# Swapping side chains on a nanobody against a Mucilaginibacter lipocalin

The target was a lipocalin family protein from Mucilaginibacter, or possibly one domain of it: MKYLIFTLLTAMIIEVSACKKNNHEVIANTTLTGKWKLARNKISSGGPMYWVKAANTTNVLFNNDSTLGGTTFPDFKQYTIKDSVTLTLTDDDKTQYQNYRYEIKGDSLNMSLSGPIICIEGCIMQFIKD

The starting binder was a 120-residue nanobody: QVQLQESGGGLVQPGGSLRLSCAASGSGSRILSMGWYRQAPGKQREQVATIYNRDYTAYADSVKGRFTISRDNAKNTVYLQMNSLKPEDTAVYYCNALYLDPNYAFRSSWGQGTQVTVSS

Folding the sequences together gives this model.
Amino acid sequence: MKYLIFTLLTAMIIEVSACKKNNHEVIANTTLTGKWKLARNKISSGGPMYWVKAANTTNVLFNNDSTLGGTTFPDFKQYTIKDSVTLTLTDDDKTQYQNYRYEIKGDSLNMSLSGPIICIEGCIMQFIKD
Amino acid sequence: QVQLQESGGGLVQPGGSLRLSCAASGSGSRILSMGWYRQAPGKQREQVATIYNRDYTAYADSVKGRFTISRDNAKNTVYLQMNSLKPEDTAVYYCNALYLDPNYAFRSSWGQGTQVTVSS
């Protein structure tokens, strides 16, 4: 039964994997934990959005113990993976928080503000795995 | 770094009005939006009103029709006109600026907060 349940879940995951882009393999190859360098930001100057290379590279470290390191988010010290598309960053006292929509593809991580502070034009950070 | 200074809070009776101001200062940064957030004791900070580029505005449902956000670009200042105030509007009001720093990094700054108390 327990092996069958795991096998059934694995079969469903395997079917998703067999349908290409293998969501399970993508998650395994692109786990959030580790160090990421900020490479570029998608911004707008009042018109169409465009990518700009980060002038001074910052980084973010997602530790296994849910602590947050690096220099990109100096006000936040912890993170929670809320779901497959949302990260929550919090300060030491958990009095302030910010959600980010996130997407990992290969060695690339995109993050954009998803509340309480929201940006309606651009504001996408793209990181590359160290 | 963008620094923010709020003013205009105070004690007011239900049905009254207040006008909050938030002046932004800082060199080399491009402000993308400014807004007001509020926090009552024991609650999380919530959006009240935000003004974006091209004067797009967003309001919390609880304040629509009573509060108006506006901007004076010459002074880098936003205003929150609060009319028909209710006891439920009692909170510390914080100004926030989302900005692009000179290195093209997205950052936000918070003011120190101004107290608004609506009570009889």

In the starting model, the nanobody's CDR3 lay across a largely hydrophobic patch formed by target residues I43, L113, I117, C119 and C123. CDR1 and CDR2 reached the target loop containing S45 and G46, and CDR2 also covered target I120. The framework contributed too, with binder Y37 and W110 resting against target I117. Numbering runs sequentially along each chain and follows no antibody scheme.

Each candidate was built on the best design so far, called the template, and compared with it. All structures and binding outcomes here were computed, and none was measured.

## F106L

The F106L mutant was predicted to bind the target more tightly than the starting design. In CDR3, phenylalanine had touched target N41, I43 and C123, whereas leucine settled against C123 and M125. Elsewhere, binder R30 gained hydrogen bonds to target S45 and Y50, and binder Q39 bonded to the target's T95 backbone. The smaller hydrophobic side chain may have let the nanobody seat itself better. This candidate became the template.

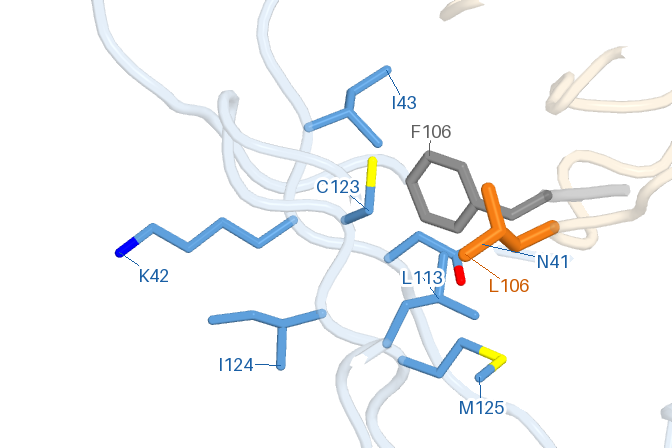
F106L beside target N41, I43, C123 and M125, with the old side chain in gray, the new one in orange and target residues in blue. These views use one predicted model apiece and draw its polar contacts as dashes; some don't hold up in repeat predictions, and the text doesn't count them.

## R54T and L98W

Relative to the template, R54T with L98W seemed to disfavor complex formation in the model. In CDR2, threonine bonded to the backbone of target S45, where arginine had bonded to that of G46. In CDR3, tryptophan kept target L113 and C119 but lost I117. The whole nanobody shifted, perhaps to accommodate the bulky ring, though either swap could have been responsible. Neither was kept.

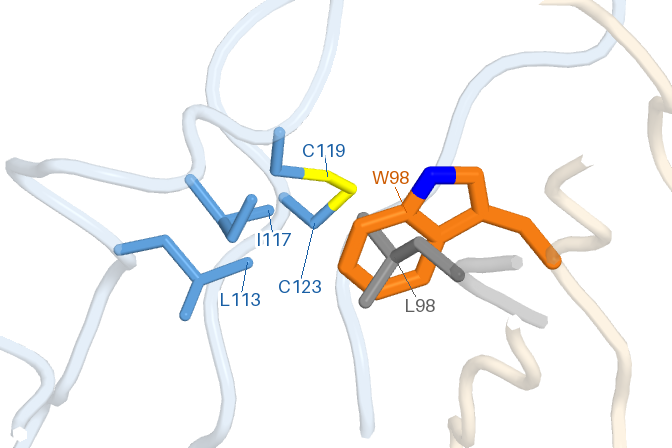
L98W among target L113, I117, C119 and C123.

## L100R

With L100R, predicted affinity was maintained. This CDR3 leucine had lain against target N41 and I43, and arginine retained I43, plausibly through the hydrocarbon part of its side chain. Binder R30 lost its hydrogen bonds at no apparent net cost. The template stayed as it was.

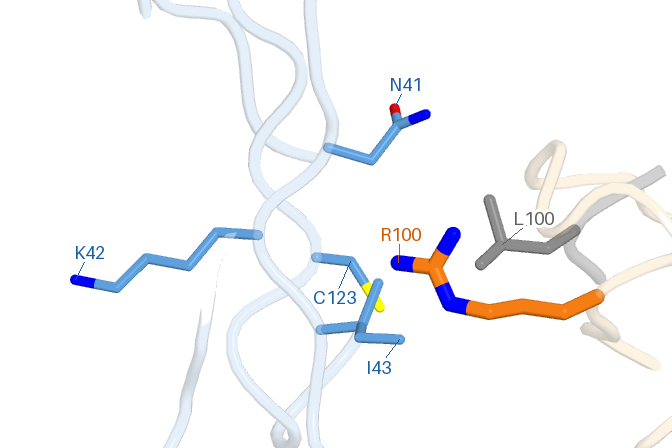
L100R near target N41, K42, I43 and C123.

## R30S and L106D

R30S with L106D pointed to a large loss of predicted affinity. Serine in CDR1 gave up arginine's hydrogen bonds to target S45 and Y50, while aspartate kept target C123 but lost M125. The previous candidate had shed the same R30 bonds harmlessly, so the likelier culprit was a negative charge pressed against a nonpolar surface. Both swaps were dropped.

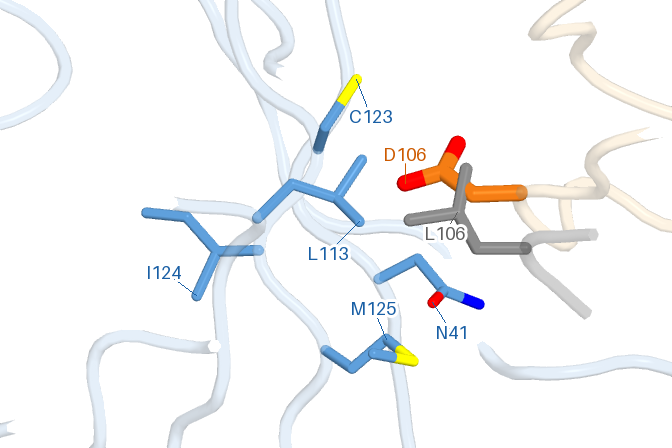
L106D beside target L113, C123 and M125.

## L32Q and S108E

The L32Q and S108E mutant was expected to bind far more weakly than the template. L32 in CDR1 had only grazed target S44 and C123, as S108 in CDR3 had grazed target D75 and I117. The variant could not be placed reliably on the target, and those faint contacts did not explain the result. It was discarded.

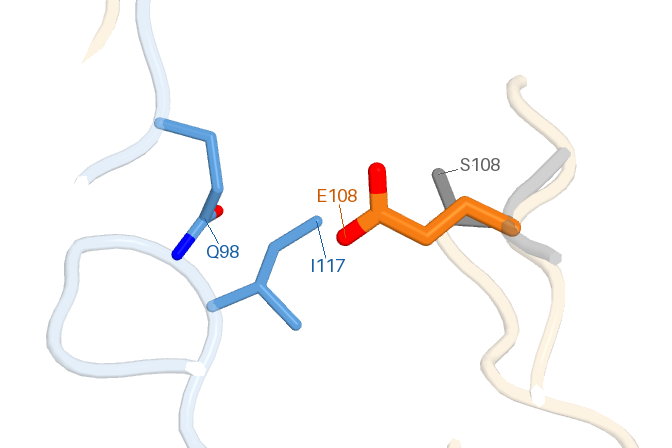
S108E laid onto the earlier design's pose, near target Q98 and I117.

## R54Y and R107L

Compared with the template, R54Y with R107L appeared to make the modelled complex less favorable. Tyrosine stayed against target G46 but lost the hydrogen bond to its backbone. In CDR3, leucine gave up R107's bonds to the backbone of target T71 and T72. Arginine is a long hydrogen-bond donor, well suited to exposed loop carbonyls, so either loss may have mattered. The template was retained.

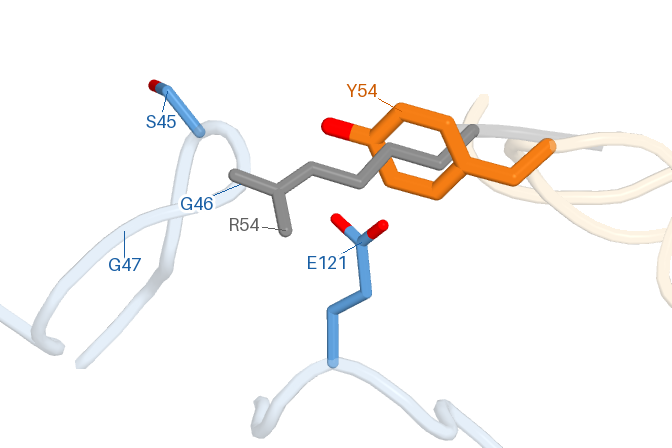
R54Y near target S45, G46, G47 and E121.

## L32Y and L98D

After L32Y and L98D, computed affinity worsened sharply. No dependable binding orientation emerged. Binder L98 had nestled against target L113, I117 and C119, where aspartate would probably shed water without finding a compensating partner. The larger ring at the lightly engaged binder position 32 may also have interfered. Neither swap went forward.

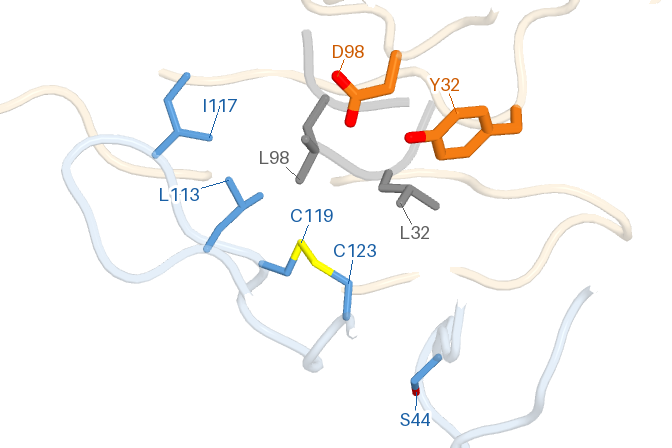
L98D and L32Y with target S44, L113, I117, C119 and C123.

## L32A and Y104H

The prediction flagged L32A with Y104H for a large affinity loss. Alanine made no lasting contact. In CDR3, histidine kept target V52 and added I43, but the hydrogen bond from the binder's backbone to target N41 disappeared. Binder L106 also lost target M125, and the pair was dropped. Every candidate replacing L32 had fared badly, suggesting a role in shaping the binder's loops, although L32 was never changed alone.

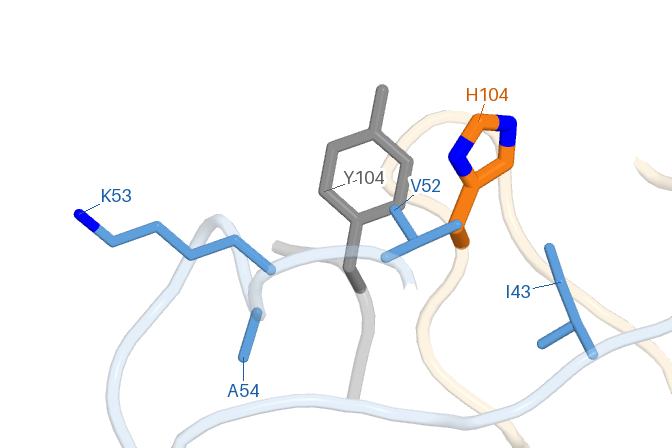
Y104H beside target I43, V52, K53 and A54.

## Y52W and N53R

The Y52W and N53R mutant was predicted to bind about as well as the template. In CDR2, tryptophan kept target I120 and exchanged I118, including a backbone hydrogen bond, for C119. Arginine leaned on target S45, which asparagine had only brushed, while binder L98 lost target I117 and C119. Gains and losses may have cancelled, and the template was unchanged.

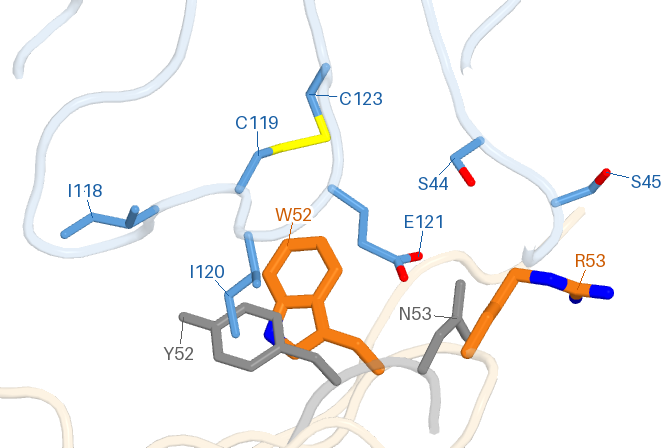
Y52W and N53R near target S45, I118, C119 and I120.

## R30K and Y52N

Relative to the template, R30K with Y52N seemed to favor complex formation in the model. Lysine kept the hydrogen bond to target S45 but not to Y50. Asparagine released target I118, stayed against I120 and bonded to E121. Nearby, binder R54 formed a salt bridge with that glutamate, and binder Y56 moved against it.

A smaller polar residue may have let CDR2 gather around target E121. However, neither swap was tested alone, and the same salt bridge had appeared in much poorer candidates. Both swaps entered the template.

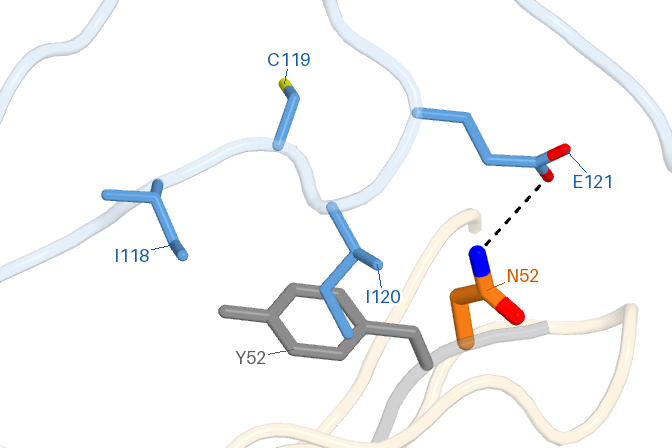
Y52N beside target I118, C119, I120 and E121.

## K30T and N103V

With K30T and N103V, expected affinity held steady. Threonine lost the bond to target S45, again suggesting that this contact was dispensable. In CDR3, valine lay against target A55 and preserved asparagine's backbone-to-backbone hydrogen bond with it, an interaction that needs no particular side chain. The swaps were not adopted.

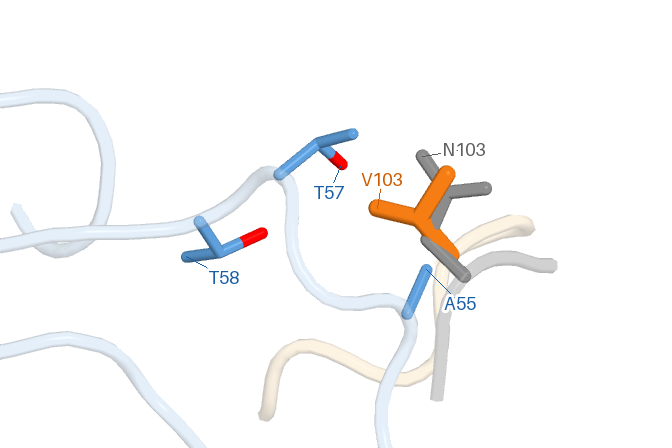
N103V near target A55, T57 and T58.

## T50I and R107L

T50I with R107L signalled a loss of predicted affinity. Isoleucine in CDR2 pressed against target I118 and I120, where threonine had scarcely reached I120. Leucine again forfeited the bonds to the target's T71 and T72 backbone. R107L had now accompanied a decline with different partners, making it the stronger suspect. The template stood.

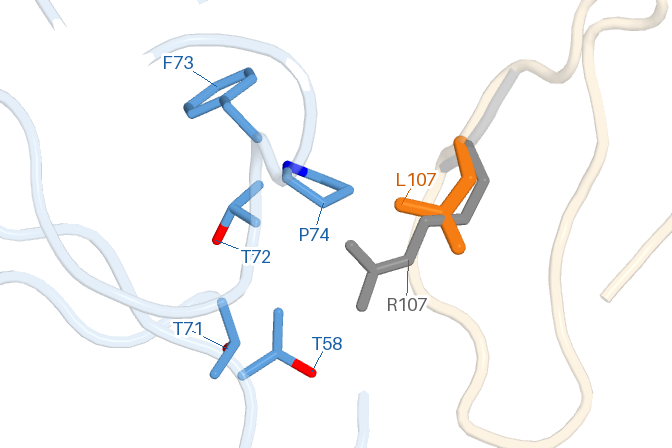
R107L near target T58, T71, T72 and P74.

## Y104N and L106F

The Y104N and L106F mutant was expected to bind more tightly than the template. Asparagine preserved the backbone's bond to target N41 and the contact with V52, then added contact with A54 and a hydrogen bond to the K53 backbone. The restored phenylalanine reached target L113 as well as C123 and M125. Binder Y37, Q47 and T50 also engaged target I118.

Leucine had earlier beaten phenylalanine at this position, so either the ring fitted better in its new surroundings or Y104N outweighed its cost. Both swaps were carried forward.

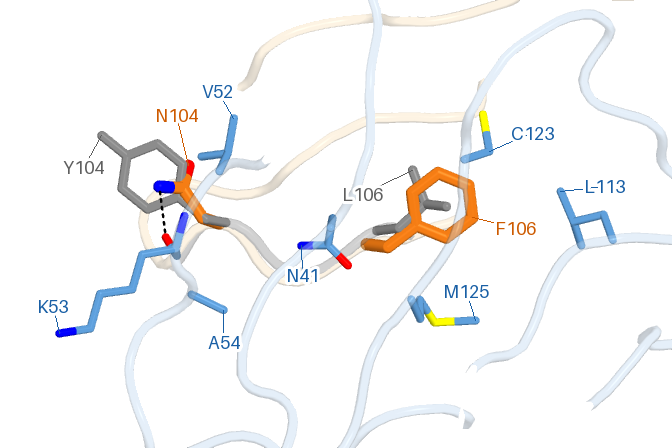
Y104N and L106F with target N41, V52, K53, A54, L113, C123 and M125.

## N103D

Against the new template, N103D seemed to leave modelled complex formation unaffected. Aspartate kept the same contact and backbone pairing with target A55. As with valine earlier, the main chain apparently did the work. The template kept its asparagine.

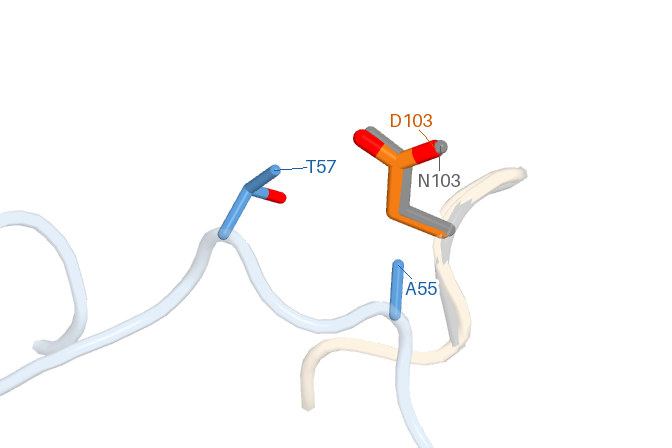
N103D beside target A55 and T57.

## N53I and T57I

After the CDR2 swaps N53I and T57I, computed affinity was about the same. Binder position 53 traded a hydrogen bond to the target's S44 backbone for contact with S45, possibly an even exchange. Position 57 remained at the fringe of target I120. Neither swap was retained.

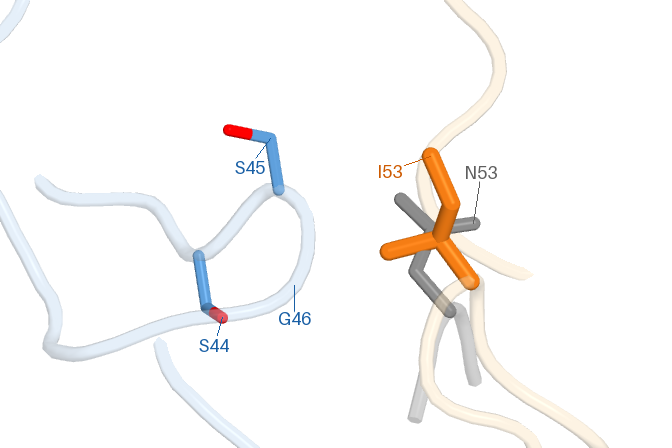
N53I near target S44, S45 and G46.

## K30R

K30R registered as roughly neutral for predicted affinity. Lysine had bonded to target S45, whereas arginine lay against I43 and bonded to Y50. These long, flexible side chains seemed to find comparable partners, and lysine stayed in the template.

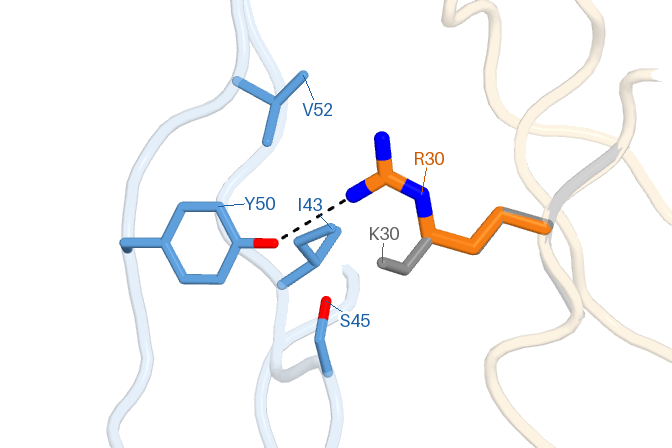
K30R among target I43, S45, Y50 and V52.

## N96H and L98V

The N96H and L98V mutant was predicted to bind much more weakly than the template. In CDR3, histidine touched target I117 as asparagine had, but valine lost I117 and C119 and kept only L113. Binder Q44, N103 and A105 lost packing contacts too, despite gains elsewhere. Valine may have been too short to span the patch, though histidine could also have disturbed the fit. Both were discarded.

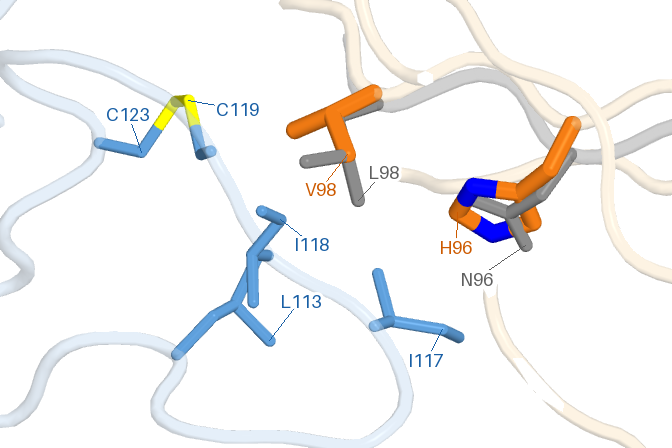
L98V and N96H near target L113, I117, I118 and C119.

## The final design

The best design came from the Y104N and L106F candidate: QVQLQESGGGLVQPGGSLRLSCAASGSGSKILSMGWYRQAPGKQREQVATINNRDYTAYADSVKGRFTISRDNAKNTVYLQMNSLKPEDTAVYYCNALYLDPNNAFRSSWGQGTQVTVSS

It was predicted to bind far better than the start, with a confidently modelled interface. Because position 106 had returned to phenylalanine, its net changes were R30K, Y52N and Y104N.

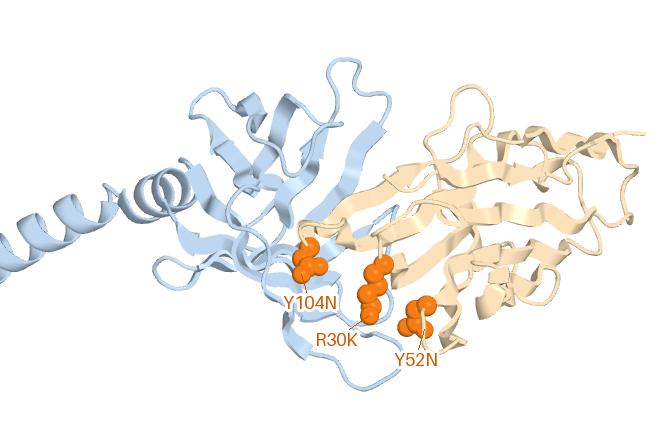
The final complex, with the target in pale blue, the binder in pale orange and the side chains changed by R30K, Y52N and Y104N as orange spheres.

## What this target wants from a binder

The predictions favored hydrophobic cover for target L113, I117, C119, C123 and M125, supplied by leucine at binder position 98 and leucine or phenylalanine at 106, with framework Y37 and W110 alongside. Around that core they favored polar partners: binder R54 for target G46 and E121, binder R107 for the target's T71 and T72 backbone, and asparagines at binder positions 52 and 104. Binder positions 30, 53, 57, 100 and 103 tolerated some variety.

The predictions argued against putting acidic side chains on the hydrophobic patch, resizing binder L98, removing R54 or R107, and replacing L32, however modest its contacts looked. Most of these preferences came from paired swaps, so each position's individual contribution remains an inference.